The target is an interferon-induced protein with tetratricopeptide repeats 1-like from Otophysi, possibly a single domain of it: MSEMSSIQDSLQSKLDQLECHFTWDIKKDDLVLTNILNRLEEQVKLGLGMEQGVARTHCSLGYVKFLLGRKEEALTHLLKSKTLIKENLGVNSDKTLIVTYGNFAWINYHMKNYTECESYLMKLQKINETFSIEPSSVPEVLGEKGWVIISQSDCPDI

The starting binder is a 63-residue miniprotein: MTAEEYFERKLKRFVEILYGFYQRGIFDFDGFVKAIGYNVGRLEDDFELEARIFEKKERRRRR

A model of the two together, with the target as the first chain:
Amino acid sequence: MSEMSSIQDSLQSKLDQLECHFTWDIKKDDLVLTNILNRLEEQVKLGLGMEQGVARTHCSLGYVKFLLGRKEEALTHLLKSKTLIKENLGVNSDKTLIVTYGNFAWINYHMKNYTECESYLMKLQKINETFSIEPSSVPEVLGEKGWVIISQSDCPDI
Amino acid sequence: MTAEEYFERKLKRFVEILYGFYQRGIFDFDGFVKAIGYNVGRLEDDFELEARIFEKKERRRRR
């Protein structure tokens, strides 16, 4: 087994343990993905939401655009999500960043940006150690998971 | 379905999902309440979005 294949296997194992859109296993077909994208973009276009809601919308846009093959746009959305969360919550942003960092790690892994993937995994490990809690028990994470389940399992055309 | 019916259905389903997490012991009751609280603004935003979509469709039909 090559050294690169061993590195990929190690990263995959860590990535599979994350709580983010990539691990929540919500099946979507391309029509549903397009409907989700259109609603999220309309929400951003109309300027709806408080700053935390806008940040979560960009996090979801990052995931959806990645699934549609728009990888550079996906990273741009995740960067906007991260920036908004840090601006709004400052030192209290860590728990709210868990899902965004998880999406960053997964997308960078798929783009073979392994250094960046590991950087986000380390940020997530530091958050977990700082609060001595598992990401699967964090209310911010579970709230987002519940929201994704209701909003991305049945999405009619606009 | 009206925008209000759609919103009420989404709200009920969202709360049921989070309550399920609580029932399974994934987080405690304070965590359950906090998770709902973090998403109240998004529910309001979603209602506004759906109301605007409904109005836009009605204008197209009235021509």

The binder lays two helices and their connecting loop across a largely helical site. Its first helix covers a mostly nonpolar strip running from target L142 to I150, and its loop meets target S137 and P139. Its second helix passes target R56, E140, E144 and W147 on the way to target R39, L48 and I158. Nothing here was made or assayed; all structures and binding effects are predictions.

## Mutant 1: N39Y/L49Q

Binder N39 hydrogen-bonds to target R56, and binder L49 packs against target E42, Q43 and L48. The predicted verdict on N39Y/L49Q is much weaker binding. The mutant finds no reliable placement on the target, so its contacts cannot show which swap is responsible.

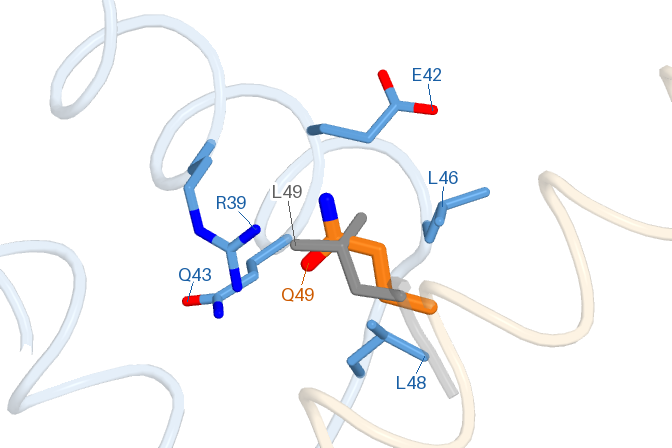
L49Q near target E42, Q43 and L48, with the old side chain gray, the new one orange and target residues blue. In every panel, a dashed line is a polar contact in that particular model; only those that persist from model to model count as bonds in the text.

## Mutant 2: R13K/F21H

Binder R13 lies against target I150 and hydrogen-bonds to S153, while binder F21 rests on target L142 and K145. Modeled together, R13K/F21H appears to impair binding severely. Binder K13 trades its predecessor's contacts for a salt bridge to target D154, and binder H21 keeps only target L142. The new charge pair probably cannot repay the lost packing.

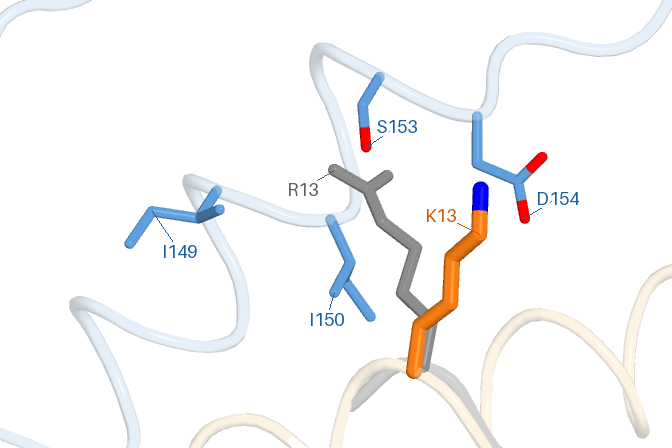
R13K beside target I150, S153 and D154.

## Mutant 3: N39L/K57R

Both old residues make hydrogen bonds, binder N39 to target R56 and binder K57 to the backbone of target D157. In the model, N39L/K57R renders the binder far less sticky. Neither replacement finds a firm partner, and the binder loop loses its backbone bond to target S137. Giving up polar anchors with little in return may explain the drop.

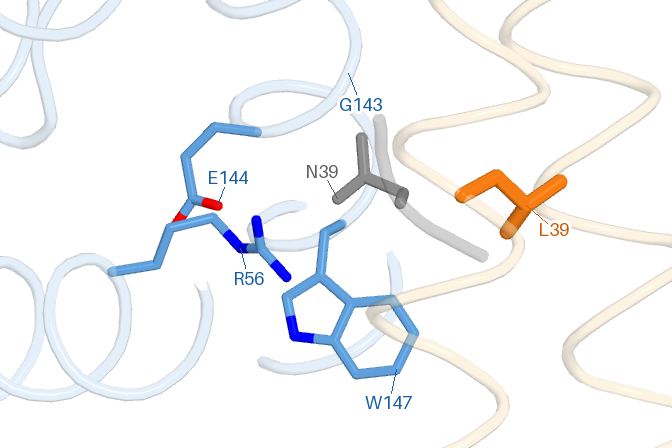
N39L among target R56, G143, E144 and W147.

## Mutant 4: L18K/Y38L/R42Y

Binder L18 only grazes target L142, G143 and G146. Binder Y38 hydrogen-bonds to target R56 and E140, and binder R42 packs on target R56 and W147 while pairing with E144. For L18K/Y38L/R42Y, the calculation returns a heavy loss. No dependable pose emerges. Possible causes include the removal of central polar contacts and a new charge beside nonpolar surface.

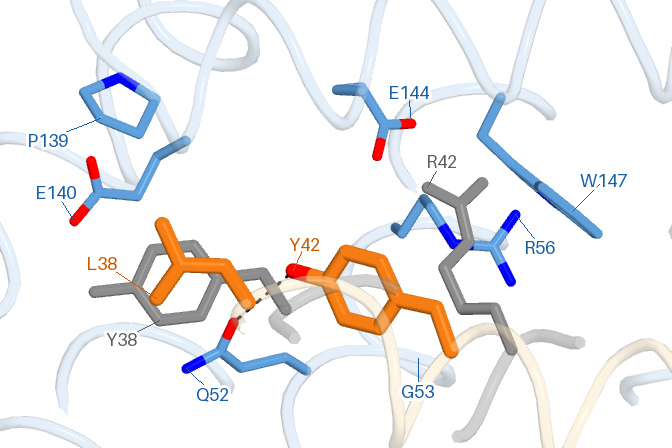
R42Y and Y38L near target R56, E140, E144 and W147.

## Mutant 5: I26Y/K57H

Binder I26 touches target L142 and bonds through its backbone to S137; binder K57 bonds to the backbone of target D157. Relative to the current lead, still the starting design, I26Y/K57H is likely neutral for binding and is not adopted. Binder Y26 retains the backbone bond, while binder H57 merely brushes target I158. Neither original side chain seems essential.

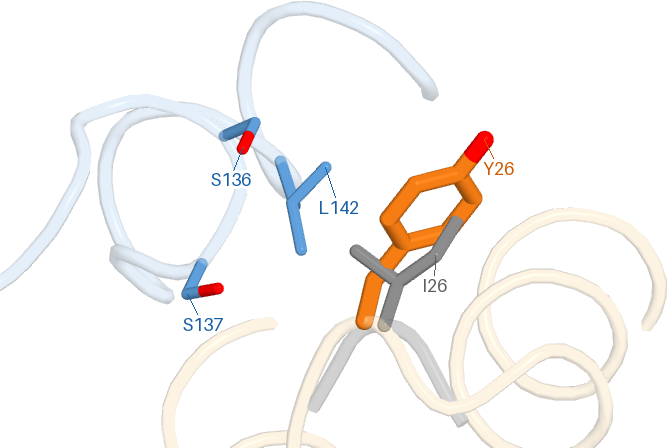
I26Y beside target S136, S137 and L142.

## Mutant 6: K10R/F14W/K57I

Binder K10 packs on target I150, binder F14 on target G146, W147 and I150, and binder K57 bonds to target D157. With K10R/F14W/K57I, computed binding worsens sharply. Binder W14 keeps the same partners, and binder I57 meets target P156. Binder R10 adds a bond to the target D154 backbone but approaches the like-charged target R39. Hydrogen bonds to target S137 and G49 disappear, perhaps because the bulkier residues shift the binder.

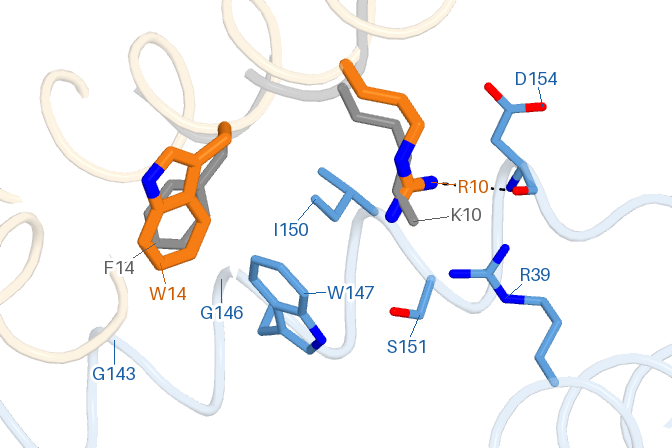
F14W and K10R near target R39, G146, W147, I150 and D154.

## Mutant 7: R13L/R42I/E48R

Binder R13 contacts target I150 and S153, binder R42 contacts target R56, E144 and W147, and binder E48 lies on target L48. The modeled mutant, R13L/R42I/E48R, appears to bind much more poorly. Binder L13 keeps only target I150, binder I42 leans on target Q52 and R56, and binder R48 holds no lasting contact. The combined loss of polar bonds and of packing on target W147 and L48 is a plausible cause.

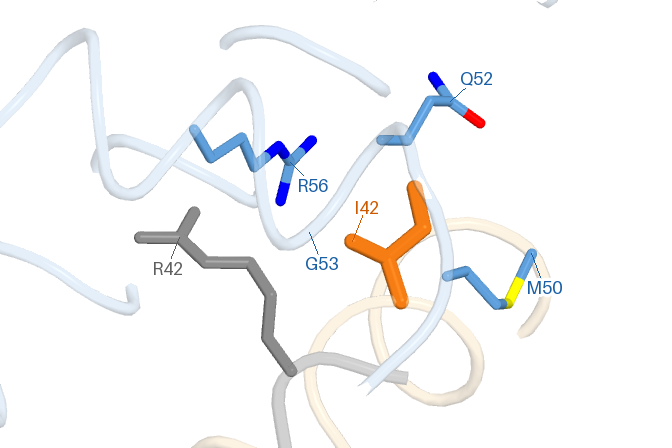
R42I near target Q52, G53 and R56, with the old binder laid onto the new pose.

## Mutant 8: L18F/F21V/N39L

Binder L18 skims target L142, G143 and G146, binder F21 covers target L142 and K145, and binder N39 bonds to target R56. L18F/F21V/N39L is predicted to make the binder much less sticky. Binder F18 settles on target L142 and G143, but binder V21 misses target K145 and binder L39 scarcely reaches target W147. Binder I17 and I26 also lose their contacts, suggesting that the redistributed bulk unseats the first helix and loop.

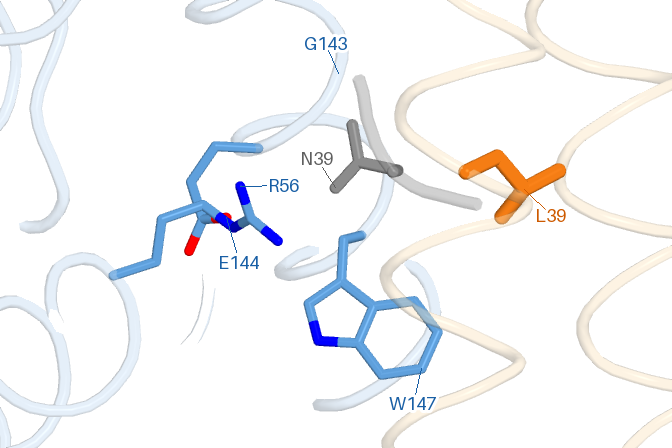
N39L facing target R56, G143, E144 and W147.

## Mutant 9: N39Y/E48F

Binder N39 bonds to target R56, and binder E48 packs on target L48. The computed result for N39Y/E48F is a large loss. Binder Y39 makes extensive contacts with target R56, E140, G143 and E144, yet binder F48 finds no stable partner and the loop's bond to target S137 breaks. Both mutants carrying Y39 fare badly, so its ring may fit only at a cost elsewhere.

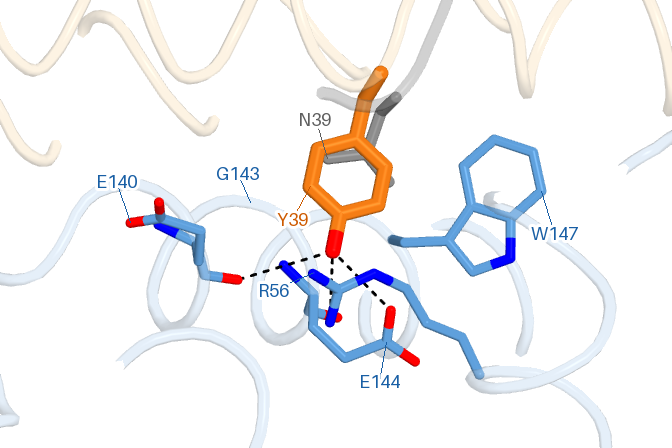
N39Y among target R56, E140, G143 and E144.

## Mutant 10: I26K/F27I

In the binder loop, I26 contacts target S137 and L142, and F27 packs on target P139 and L142. I26K/F27I is likely beneficial for binding, and it becomes the current lead. Binder K26 preserves the backbone bond to target S137, as tyrosine did, while binder I27 lies against target S137 and L142. The smaller residue at 27 may let the loop sit more comfortably, though neither swap is tested alone.

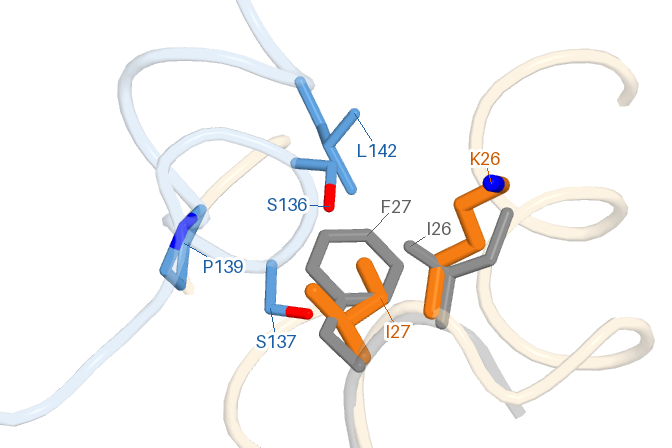
F27I and I26K beside target S137, P139 and L142.

## Mutant 11: R13M/F14V/Y38R

In the current lead, binder R13 contacts target I150 and S153, binder F14 spans target G146, W147 and I150, and binder Y38 contacts target R56 and E140. Predicted binding for R13M/F14V/Y38R is greatly worsened. Binder M13 and V14 each retain only target I150, and binder R38 brings a positive charge close to target R56. Poorer coverage of the nonpolar strip and charge repulsion could both contribute.

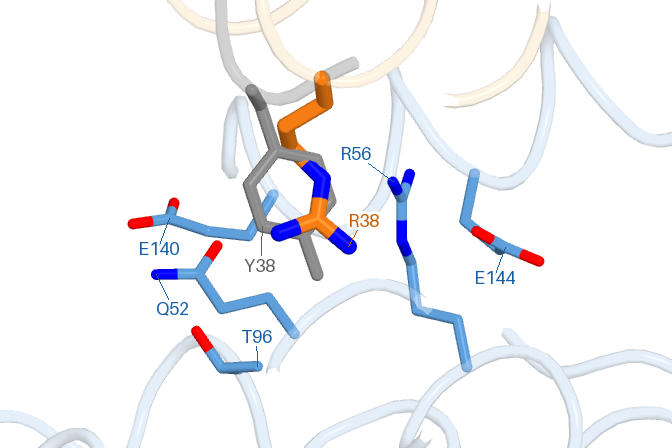
Y38R near target R56, E140 and E144.

## Mutant 12: Y6L/R9Y/N39M

Binder Y6 lightly touches target D154 and P156, binder R9 has no regular partner, and binder N39 now bonds to the backbone of target G143. In the model, Y6L/R9Y/N39M appears to enhance binding, and all three swaps are carried forward. Binder L6 and M39 make no persistent contact, and binder Y9 only skims target S153 and D154. Binder F14 and Y38 gain packing on target G143, but other contacts are lost, leaving the improvement largely unexplained.

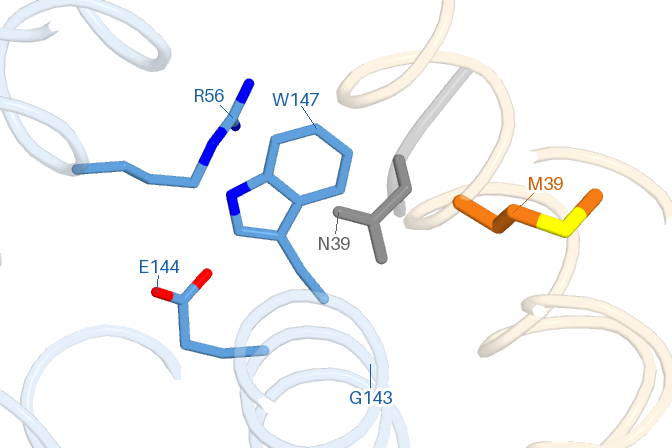
N39M near target R56, G143, E144 and W147.

## Mutant 13: R13H/F14M/I17H

Binder R13 contacts target I150 and S153, binder F14 covers target G143, G146, W147 and I150, and binder I17 packs on target I149. R13H/F14M/I17H renders the modeled binder far less sticky. Both histidines hardly reach the target, and binder M14 leaves the two target glycines. Glycines expose flat stretches of helix, which a phenyl ring probably covers better than a flexible chain.

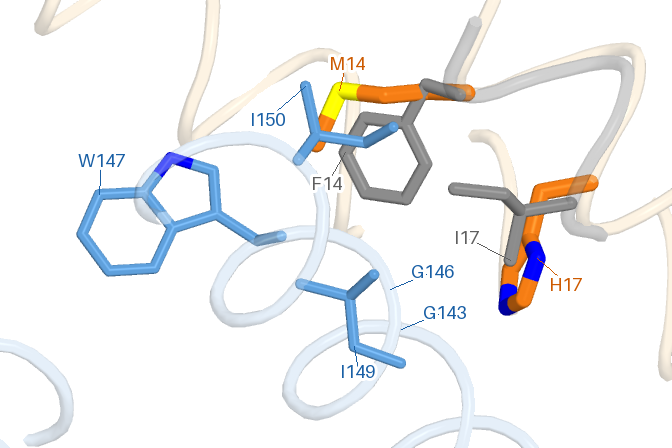
F14M and I17H against target G143, G146, W147, I149 and I150.

## Mutant 14: R42T/E50D

Binder R42 pairs with target E144 and packs on W147, but sits near the like-charged target R56. Binder E50 forms a salt bridge with target R39. R42T/E50D registers a predicted gain and becomes the current lead. Binder D50 keeps the bridge, while binder T42 stays on target W147 and hydrogen-bonds to R56. Binder Y38 and M39 also gain contacts with target R56. A small hydroxyl side chain may relieve repulsion while offering a bond that isoleucine cannot, without tyrosine's bulk.

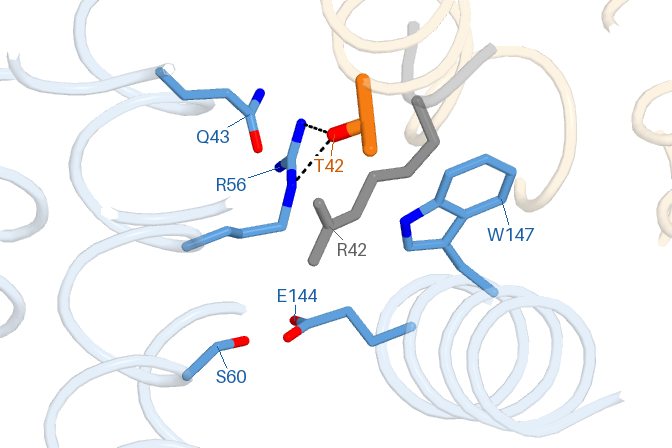
R42T beside target R56, E144 and W147.

## Mutant 15: I17V/I53R/F54Y

Binder I17 packs on target I149 and I150, binder I53 just brushes target R39, and binder F54 has no consistent contact. Compared with the current lead, I17V/I53R/F54Y is likely beneficial, and the swaps are kept. Binder V17 retains both partners. Binder R53 forms salt bridges with target E42 and D157 despite the nearby target R39, and joins binder Y54 on target I158. Binder L6 now packs along target P156 to I158, so a firmer hold on this tail may explain the gain.

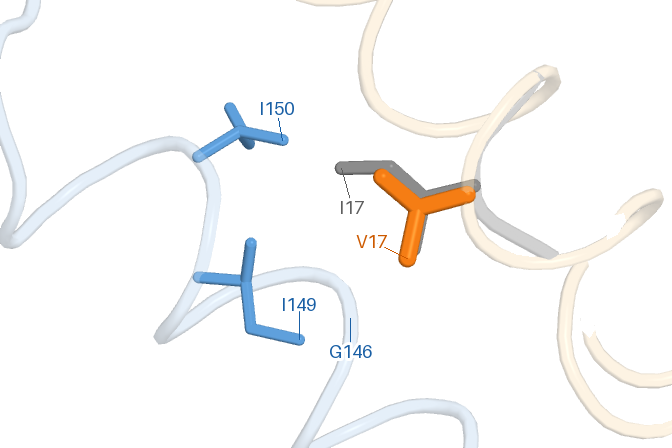
I17V beside target G146, I149 and I150.

## Mutant 16: K34R/L49Q

Binder K34 rests on target P139, and binder L49 on target R39, E42 and Q43. With K34R/L49Q, predicted binding holds steady, and the current lead stays. Binder R34 adds a salt bridge to target E140 but nears the positive target K95. Binder Q49 hydrogen-bonds to all three former partners, perhaps only repaying the cost of shedding water. Its tolerance here points toward N39Y in mutant 1, although the backgrounds differ.

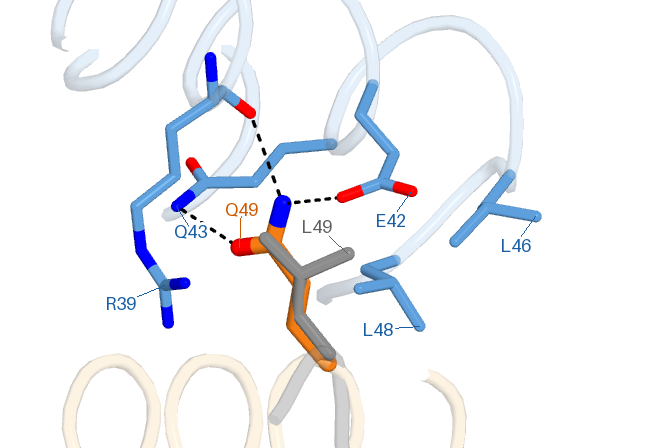
L49Q among target R39, E42, Q43 and L48.

## The resulting design

The best design is mutant 15, which accumulates Y6L/R9Y/I17V/I26K/F27I/N39M/R42T/E50D/I53R/F54Y: MTAEELFEYKLKRFVEVLYGFYQRGKIDFDGFVKAIGYMVGTLEDDFELDARRYEKKERRRRR

It is predicted to bind far better than the starting design, with a confidently modeled interface.

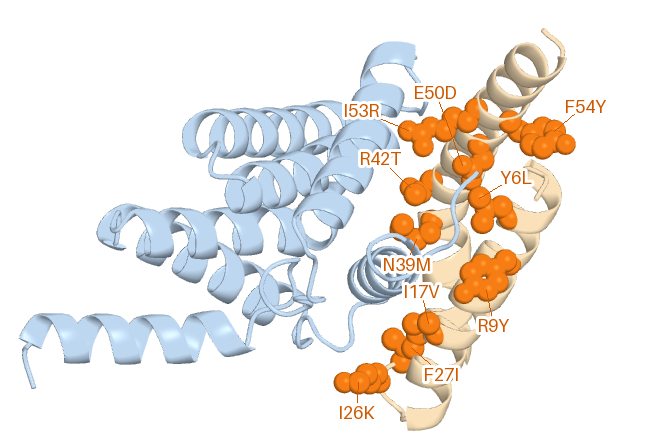
The whole final complex, with the target pale blue, the binder pale orange and side chains that differ from the start as orange spheres.

Because the swaps came in groups, single-position preferences remain inferences. Along the target strip from L142 to I150, the predictions favor phenylalanine at binder positions 14 and 21, a branched nonpolar residue at 17 and arginine at 13. Every mutant altering 13, 14 or 21 fares much worse. The binder loop should keep its backbone bond to target S137, with latitude in the side chain at 26 and isoleucine at 27.

Around target R56 and W147, the favored binder residues are tyrosine at 38, flexible methionine at 39 and small, polar threonine at 42. Further along, the models favor an acid at binder 50 for target R39, arginine at 53 for target E42 and D157, and packing from binder L6, Y9 and Y54 on the target's tail.

The predictions argue against thinning the nonpolar cover of the first helix, placing leucine or tyrosine at binder 39, replacing binder E48 with arginine or phenylalanine, and adding positive charge beside target R56. Extra hydrogen bonds alone bring no assured gain, especially when existing anchors are lost.